Q: The target is the FAD assembly factor SdhE from Acidisoma.

Target sequence: MSDSVPDLDQRRRRLLFRATHRGTHELDLLIGGFVSSRLHAFTTDELTEIERLLELPEPDLAEWLTRRQAVPPALDHPLLQAMIAAGGK

Starting minibinder: SREVERIYRRALRRYERDPAFRRLVRRVEREVERSGEDSPADVWFLAHERLQELPDELYVDALVMIMSRKFPEDREGVLRRIVFNERRLR

Folding the sequences together gives this model.
């Protein structure tokens, strides 16, 4: 079980942990996969935005990431759209 | 749930019967307390960072004790998440 990358700072390790421990298989795959593949390349602003997105309610994230509902304009962000697009592939 | 109760009883039995295990759990609990973290997700992360090199059963038992003792009023909820995570991980 390889749940951490020792060379990463604690902020990135926490983010990865949060992304892969959502509590459902679907969200662990969708969110965890997106974050793990881009983790070391996120800018500081992107880390802040992903941290904000991970605090959103699980049911809302599930609806958006499976495209059952459109993202509200107030919450729309290029990074959330990128995550949705990655799950569609 | 039955599996949550089974996992809890296993961890509790180890905690009560194994002084080295109990010392490990208490050490991590002191570190969590010093951190000031009070959310289940952040406590789990801090504990994970200290326990991740253990064999899986010891990891789970220690995490179960830490989380159940830190969040007694939400024991079922926090332990259910741990059980789900264990099942998912091979």
């Amino acid at each position: 079980m390889s749940d951490s990358v020792p060379d990463l700072d604690q902020r990135r390790r926490r983010l990865l942990f949060r992304a892969t421990h959502r509590g459902t298989h679907e969200l662990d795959l969708l969110i965890g996969g997106f974050v793990s593949s881009r983790l070391h390349a996120f800018t500081t602003d992107e880390l802040t935005e992903i941290e904000r997105l991970l605090e959103l309610p699980e049911p809302d994230l599930a609806e958006w990431l499976t495209r059952r509902q459109a993202v509200p304009p107030a919450l729309d962000h290029p990074l959330l759209q990128a995550m949705i697009a990655a799950g569609g592939k | 749930s039955r599996e949550v109760e089974r996992i809890y009883r296993r961890a509790l039995r180890r905690y009560e019967r194994d002084p080295a295990f109990r010392r490990l759990v208490r050490r991590v609990e002191r570190e969590v307390e010093r951190s000031g973290e009070d959310s289940p997700a952040d406590v789990w992360f801090l504990a994970h960072e200290r326990l991740q090199e253990l064999p899986d059963e010891l990891y789970v038992d220690a995490l179960v004790m830490i989380m159940s003792r830190k969040f007694p009023e939400d024991r079922e909820g926090v332990l259910r998440r741990i059980v789900f995570n264990e099942r998912r991980l091979r």

A: All structures and binding outcomes here are computed predictions rather than measurements.

Q: What happens with the binder mutations Asp42 to Trp and Phe84 to Asn?

A: Predicted affinity decreases sharply, and no reliable complex emerges. In the starting binder, Asp42 on helix 3 forms a salt bridge with target Arg14, while Phe84 on helix 5 rests against target Gly23, Thr24 and His25. Either the added bulk or the lost ring could be responsible. The starting design remains the template.

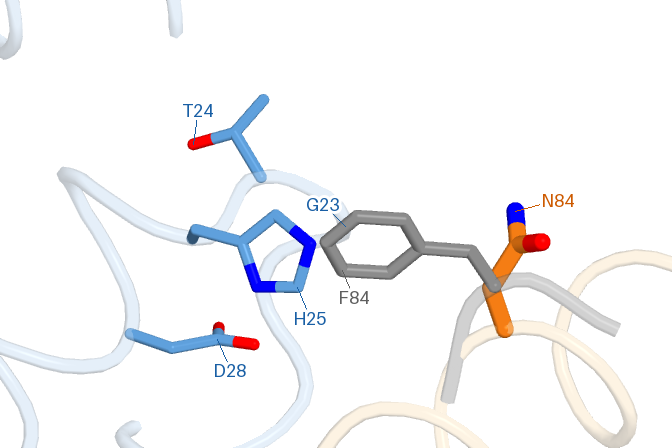
Phe84 to Asn, with the old side chain gray, the new one orange, and target Gly23, Thr24, His25 and Asp28 blue. Dashes in these pictures mark polar contacts in a single prediction; the text counts only contacts that most of the models share.

Q: What about Asp56 to Gln with Asn85 to Glu?

A: Predicted affinity increases, and this variant becomes the template. On helix 5, Glu85 keeps the contact with target His21 and adds a hydrogen bond to the backbone of target Gly23, which binder Arg81 now also packs against. This may outweigh having a negative charge near target Asp28. Position 56, on helix 4, has no stable contact before or after, though its contribution cannot be separated.

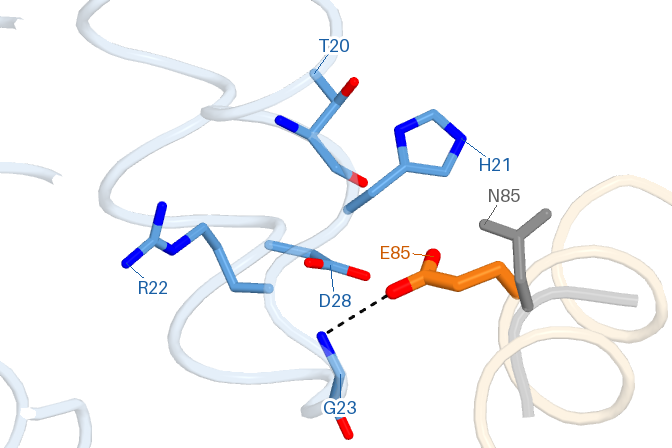
Asn85 to Glu beside target Thr20, His21, Arg22, Gly23 and Asp28.

Q: And Phe45 to Gln with Glu49 to Lys, both on helix 3?

A: There is a large decrease in predicted affinity, with no dependable pose. The template's Phe45 lies across target Gln10, Arg13, Arg14 and Phe17, and its Glu49 pairs with target Arg13. Glutamine gives up the aromatic surface, and lysine probably repels that arginine.

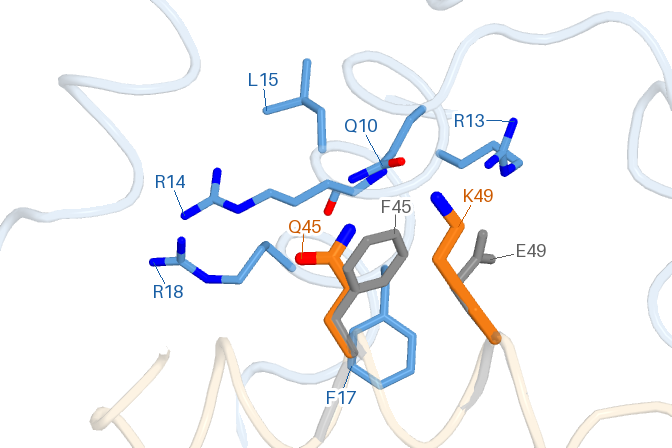
Phe45 to Gln and Glu49 to Lys, overlaid on the template's pose near target Arg13, Arg14 and Phe17.

Q: How do Leu12 to Tyr, Trp44 to Tyr and Phe84 to Arg fare?

A: Predicted affinity decreases greatly. On helix 3, Trp44 touches target Phe17 and His21, whereas Tyr44 here reaches only Phe17. Arg84 keeps target Gly23 but loses Thr24 and His25. Binder Ala41, Arg81 and Arg88 also stop packing against target Arg18, Gly23 and Asp28, respectively. Position 12, on helix 1, makes no lasting contact either way.

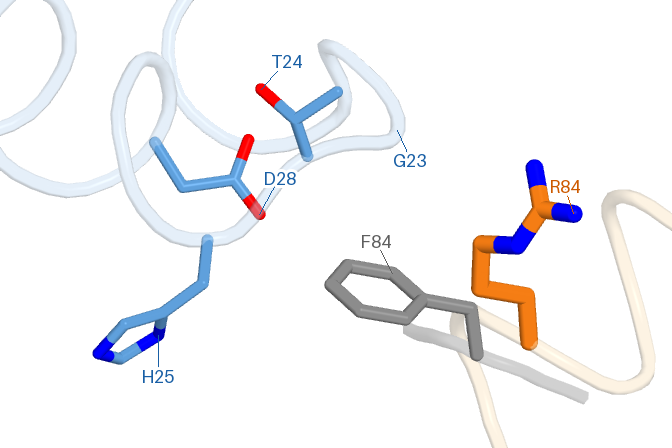
Phe84 to Arg with target Gly23, Thr24, His25 and Asp28.

Q: What if Trp44 to Tyr and Phe84 to Arg come with Glu57 to Arg?

A: Again, predicted affinity decreases steeply. Positions 44 and 84 shed the same contacts, as do binder Arg81 and Arg88, while position 57 on helix 4 stays out of the interface. The repetition implicates the shared mutations without distinguishing between them.

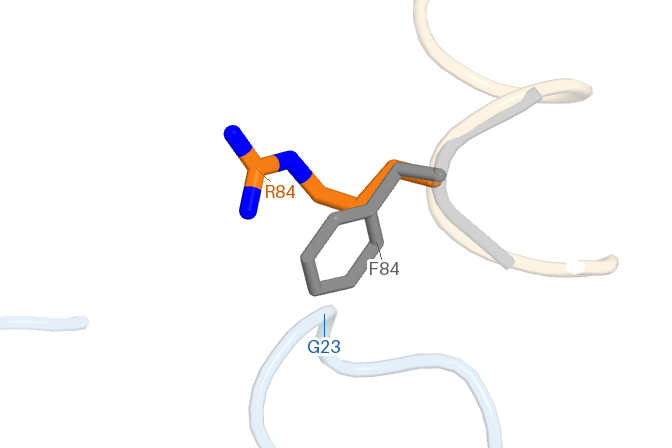
Phe84 to Arg near target Gly23, with the template overlaid on the new pose.

Q: And Trp44 to Tyr with His48 to Asp?

A: Predicted affinity decreases markedly, and the binder's placement becomes uncertain. Both original helix 3 residues lean on target Phe17. A short, charged aspartate is probably a poor partner for that ring, although its effect is not isolated.

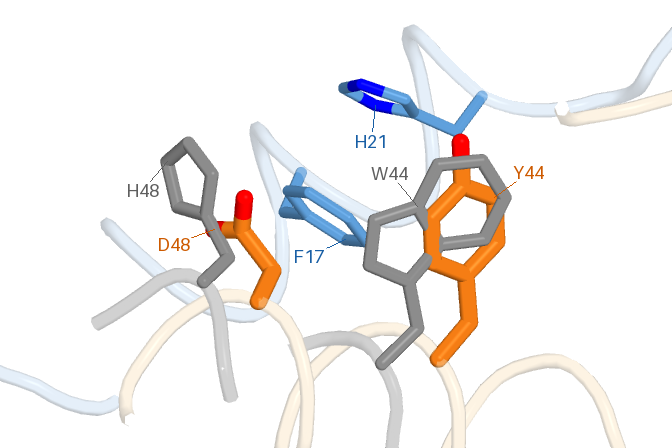
Trp44 to Tyr and His48 to Asp beside target Phe17 and His21.

Q: What comes of Trp44 to Arg with Phe84 to Leu?

A: A large decrease in predicted affinity follows. Arg44 retains target Phe17 but not His21, and Leu84 holds no steady contact, suggesting that hydrophobicity alone is insufficient there. Binder Ala41 also loses target Arg18, and binder Arg81 and Glu85 lose their contacts with target Gly23.

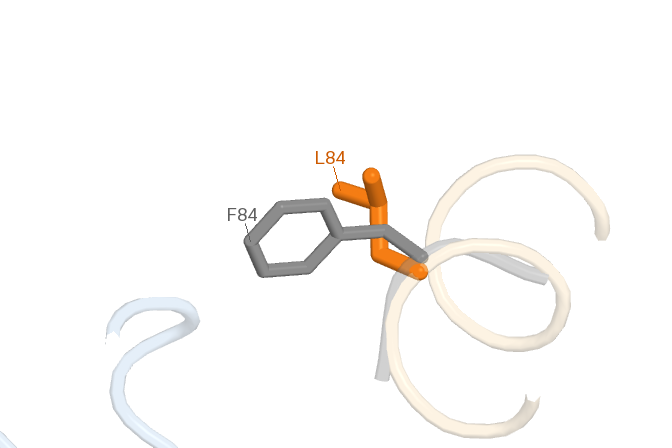
Phe84 to Leu, with the template overlaid on the new pose and no target residue close enough to draw.

Q: How about Asp42 to Trp with Glu85 to Tyr?

A: Predicted affinity decreases strongly, leaving no trustworthy pose. Large aromatics replace the carboxylates that engage target Arg14 and the backbone of target Gly23, and they may fit these polar sites badly.

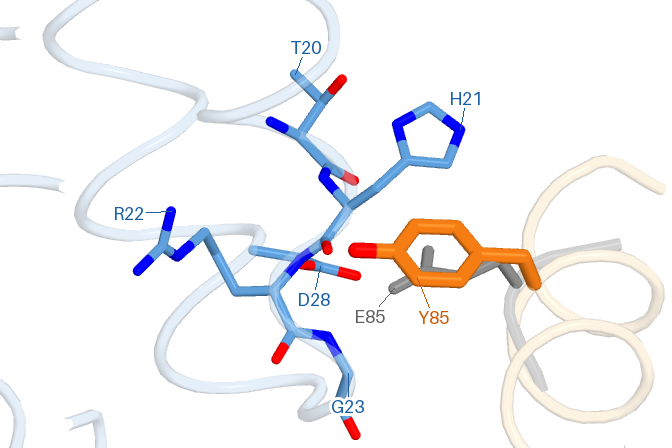
Glu85 to Tyr, overlaid on the template's pose near target His21, Gly23 and Asp28.

Q: And Phe45 to His with Glu85 to Trp?

A: This pair decreases predicted affinity substantially, and the complex is unresolved. Histidine is smaller and more polar than phenylalanine, so it may cover the target helix less well. Tryptophan cannot accept a hydrogen bond from the target backbone as glutamate does.

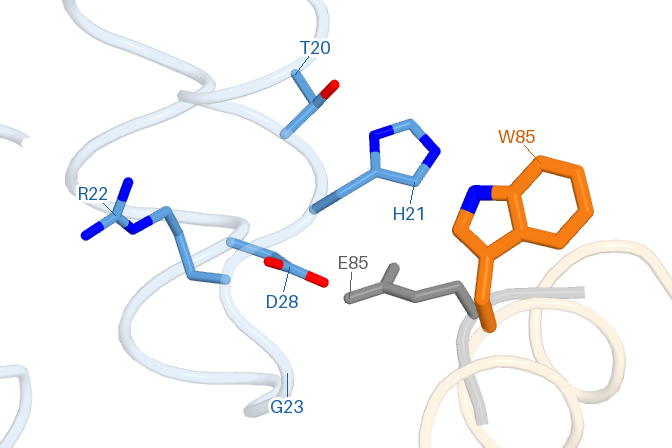
Glu85 to Trp, placed on the template's pose beside target His21, Gly23 and Asp28.

Q: What do Glu49 to Leu and Leu54 to Phe do?

A: They decrease predicted affinity by a wide margin, with no convincing pose. Leucine cannot keep the salt bridge to target Arg13, a plausible cause. Binder Leu54 sits in a loop without steady target contact, but replacing it could affect the fold.

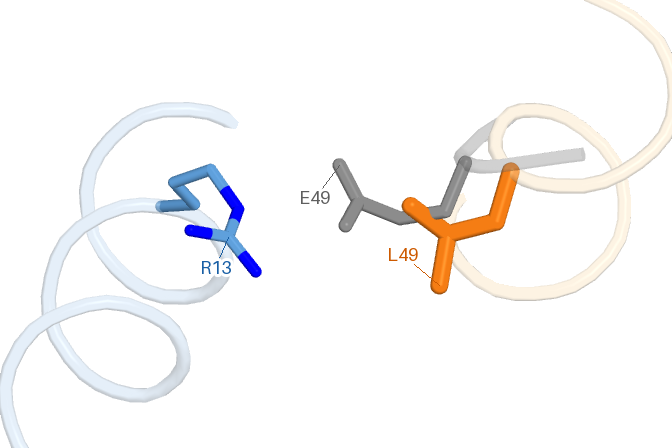
Glu49 to Leu beside target Arg13.

Q: What about Ala41 to Leu, Phe45 to Arg and Gln52 to Met?

A: Predicted affinity decreases sharply, and the binder cannot be placed reliably. On helix 3, leucine may crowd the spot where Ala41 meets target Arg18, while Arg45 would bring positive charge to target Arg13 and Arg14. Binder Gln52, in a loop, has no persistent contact to lose.

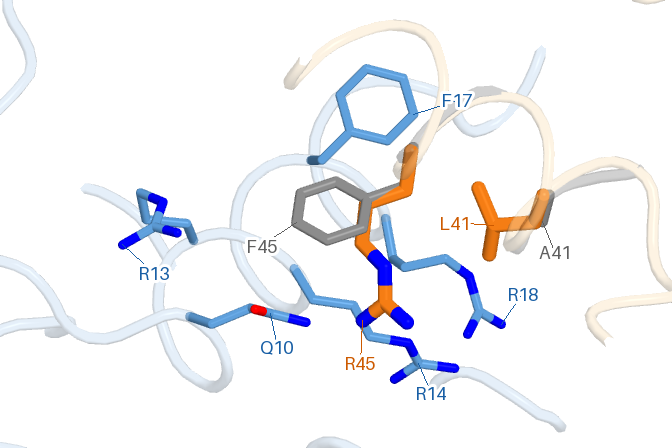
Phe45 to Arg and Ala41 to Leu, overlaid on the template's pose near target Arg13, Arg14, Phe17 and Arg18.

Q: And Phe45 to Met with Glu49 to Pro?

A: The result is a large decrease in predicted affinity and no settled pose. Methionine lacks the flat ring that covers the target helix. Proline removes the charge that pairs with target Arg13 and may distort binder helix 3.

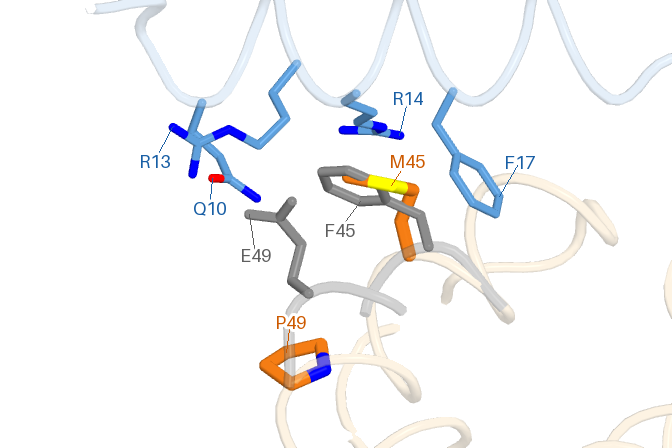
Phe45 to Met and Glu49 to Pro with target Gln10, Arg13, Arg14 and Phe17.

Q: How do Asp42 to Asn, Trp44 to Tyr and Asp74 to Lys fare?

A: Predicted affinity increases, and all three mutations enter the template. Asn42 only grazes target Arg14 and Arg18, so the old salt bridge appears dispensable. Tyr44 here touches both target Phe17 and His21, suggesting that tyrosine alone does not explain the earlier decreases. Loop position 74 has no stable contact in either form. Binder Arg81 gains a hydrogen bond to the backbone of target His21 and a salt bridge with target Glu58. These may explain the gain, but no single mutation can be credited.

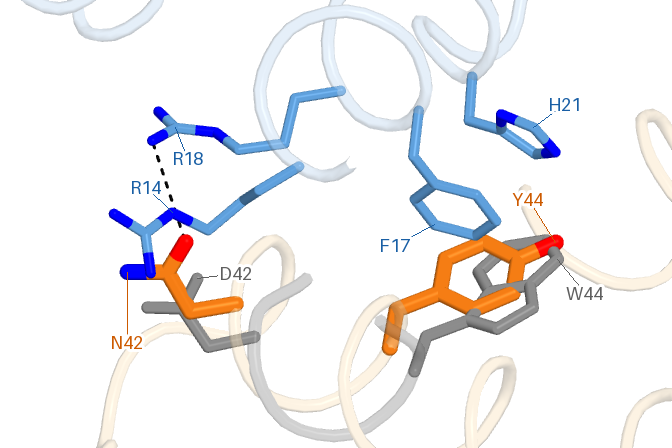
Trp44 to Tyr and Asp42 to Asn with target Arg14, Phe17, Arg18 and His21.

Q: What happens with Ala41 to Pro, Phe45 to Tyr and Phe84 to His?

A: Predicted affinity decreases greatly, with no credible pose. Proline may disturb helix 3 beside target Arg18. The other mutations add polarity to rings that rest on the target around Phe17 and Thr24, which could weaken both patches.

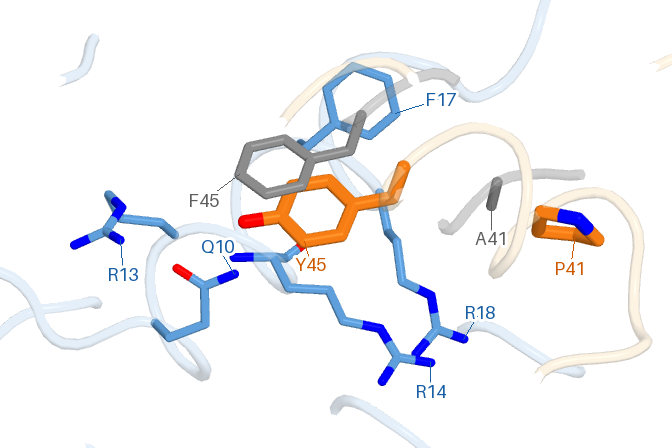
Phe45 to Tyr and Ala41 to Pro near target Arg13, Arg14, Phe17 and Arg18.

Q: And Asn42 to Gln with Phe45 to Pro?

A: Predicted affinity shows a steep decrease, and the pose is uncertain. Asn42 has little contact to lose, so proline is the likelier cause: it removes the ring lying on target Arg13, Arg14 and Phe17, and it can kink a helix.

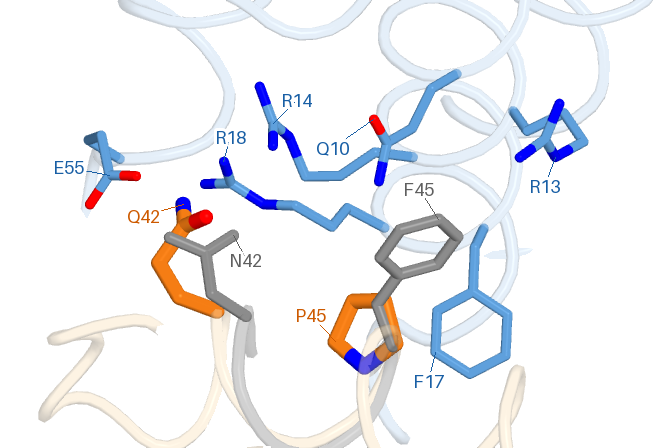
Phe45 to Pro and Asn42 to Gln, overlaid on the template's pose near target Arg13, Arg14, Phe17 and Arg18.

Q: What about Arg81 to His with Glu86 to Gly, both on helix 5?

A: Predicted affinity decreases heavily, without a well-defined complex. Histidine probably lacks the reach and charge that let Arg81 engage target His21, Arg22, Gly23 and Glu58. Binder Glu86 only brushes target His21, but glycine could loosen the helix.

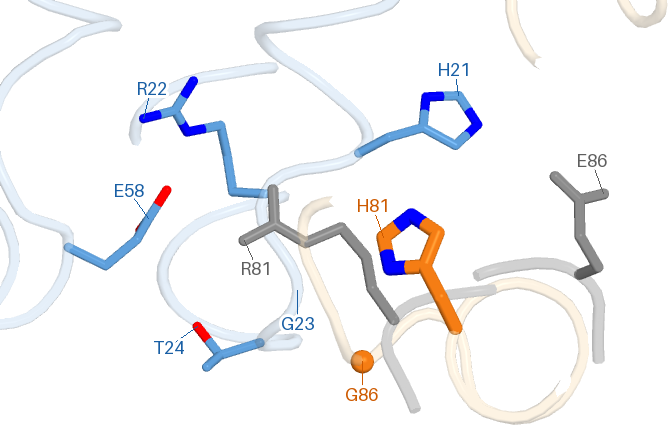
Arg81 to His and Glu86 to Gly with target His21, Arg22, Gly23, Thr24 and Glu58.

Q: How about His48 to Leu with Phe84 to Met?

A: Together they decrease predicted affinity greatly and yield no reliable pose. His48 meets target Phe17, and Phe84 covers target Gly23 through His25. Both replacements are hydrophobic but ringless, so flat shape may matter at one or both sites.

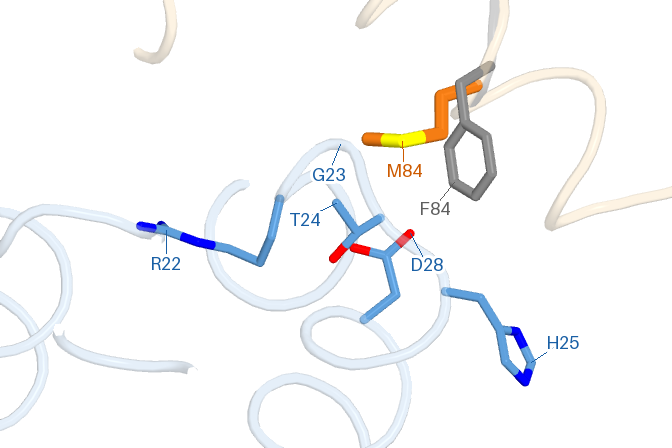
Phe84 to Met, placed on the template's pose near target Gly23, Thr24 and His25.

Q: And Tyr44 to Phe, Phe45 to Tyr and Arg81 to Ile?

A: A large decrease in predicted affinity results, with no clear placement. One ring beside target Phe17 loses a hydroxyl and the other gains one. Isoleucine cannot reproduce arginine's salt bridge to target Glu58 or its hydrogen bonding, though any of the three mutations may contribute.

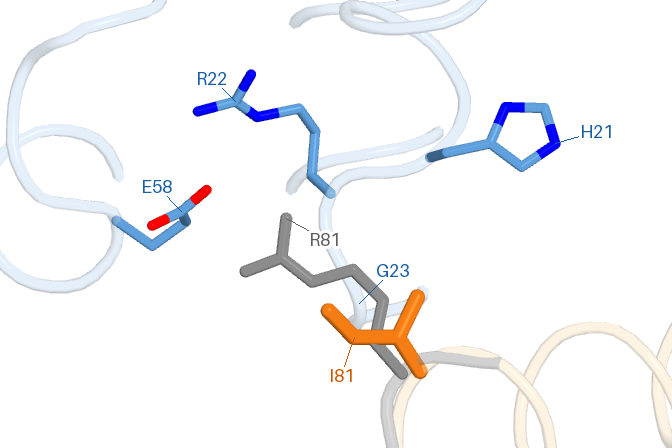
Arg81 to Ile, overlaid on the template's pose near target His21, Arg22, Gly23 and Glu58.

Q: Which design is best overall?

A: The predictions favor the template carrying Asp42 to Asn, Trp44 to Tyr, Asp56 to Gln, Asp74 to Lys and Asn85 to Glu. Its predicted affinity exceeds the starting design's, and its interface is modelled with confidence.

Final sequence: SREVERIYRRALRRYERDPAFRRLVRRVEREVERSGEDSPANVYFLAHERLQELPQELYVDALVMIMSRKFPEKREGVLRRIVFEERRLR

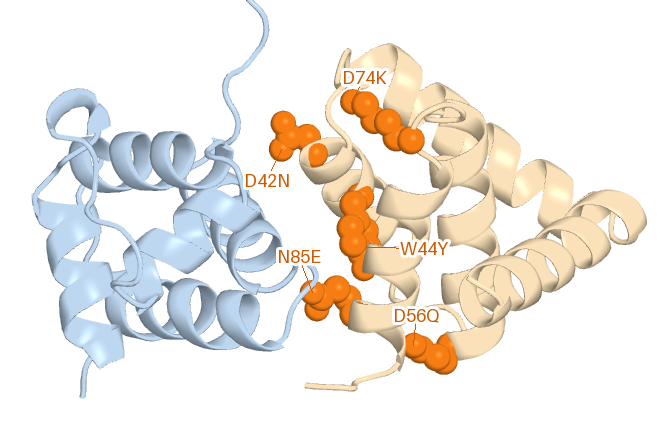
The final complex, with the target pale blue, the binder pale orange and side chains that differ from the start as orange spheres.

Q: What does this target want from a binder?

A: The predictions favor two contact patches, though mutations always come in groups, so individual preferences are inferences. Binder helix 3 surrounds target Phe17 with rings: Tyr or Trp at 44, Phe45 and His48. Small Ala41 fits against target Arg18, and acidic Glu49 pairs with target Arg13, while position 42 can be neutral.

Binder helix 5 holds the target stretch from His21 to His25. It favors a long, positive Arg81 that also reaches target Glu58, an aromatic Phe84, and Glu85 to hydrogen bond with the target backbone.

The predictions argue against replacing Phe45, His48, Glu49, Arg81 or Phe84, putting bulky aromatics at 42 or 85, and introducing proline into helix 3.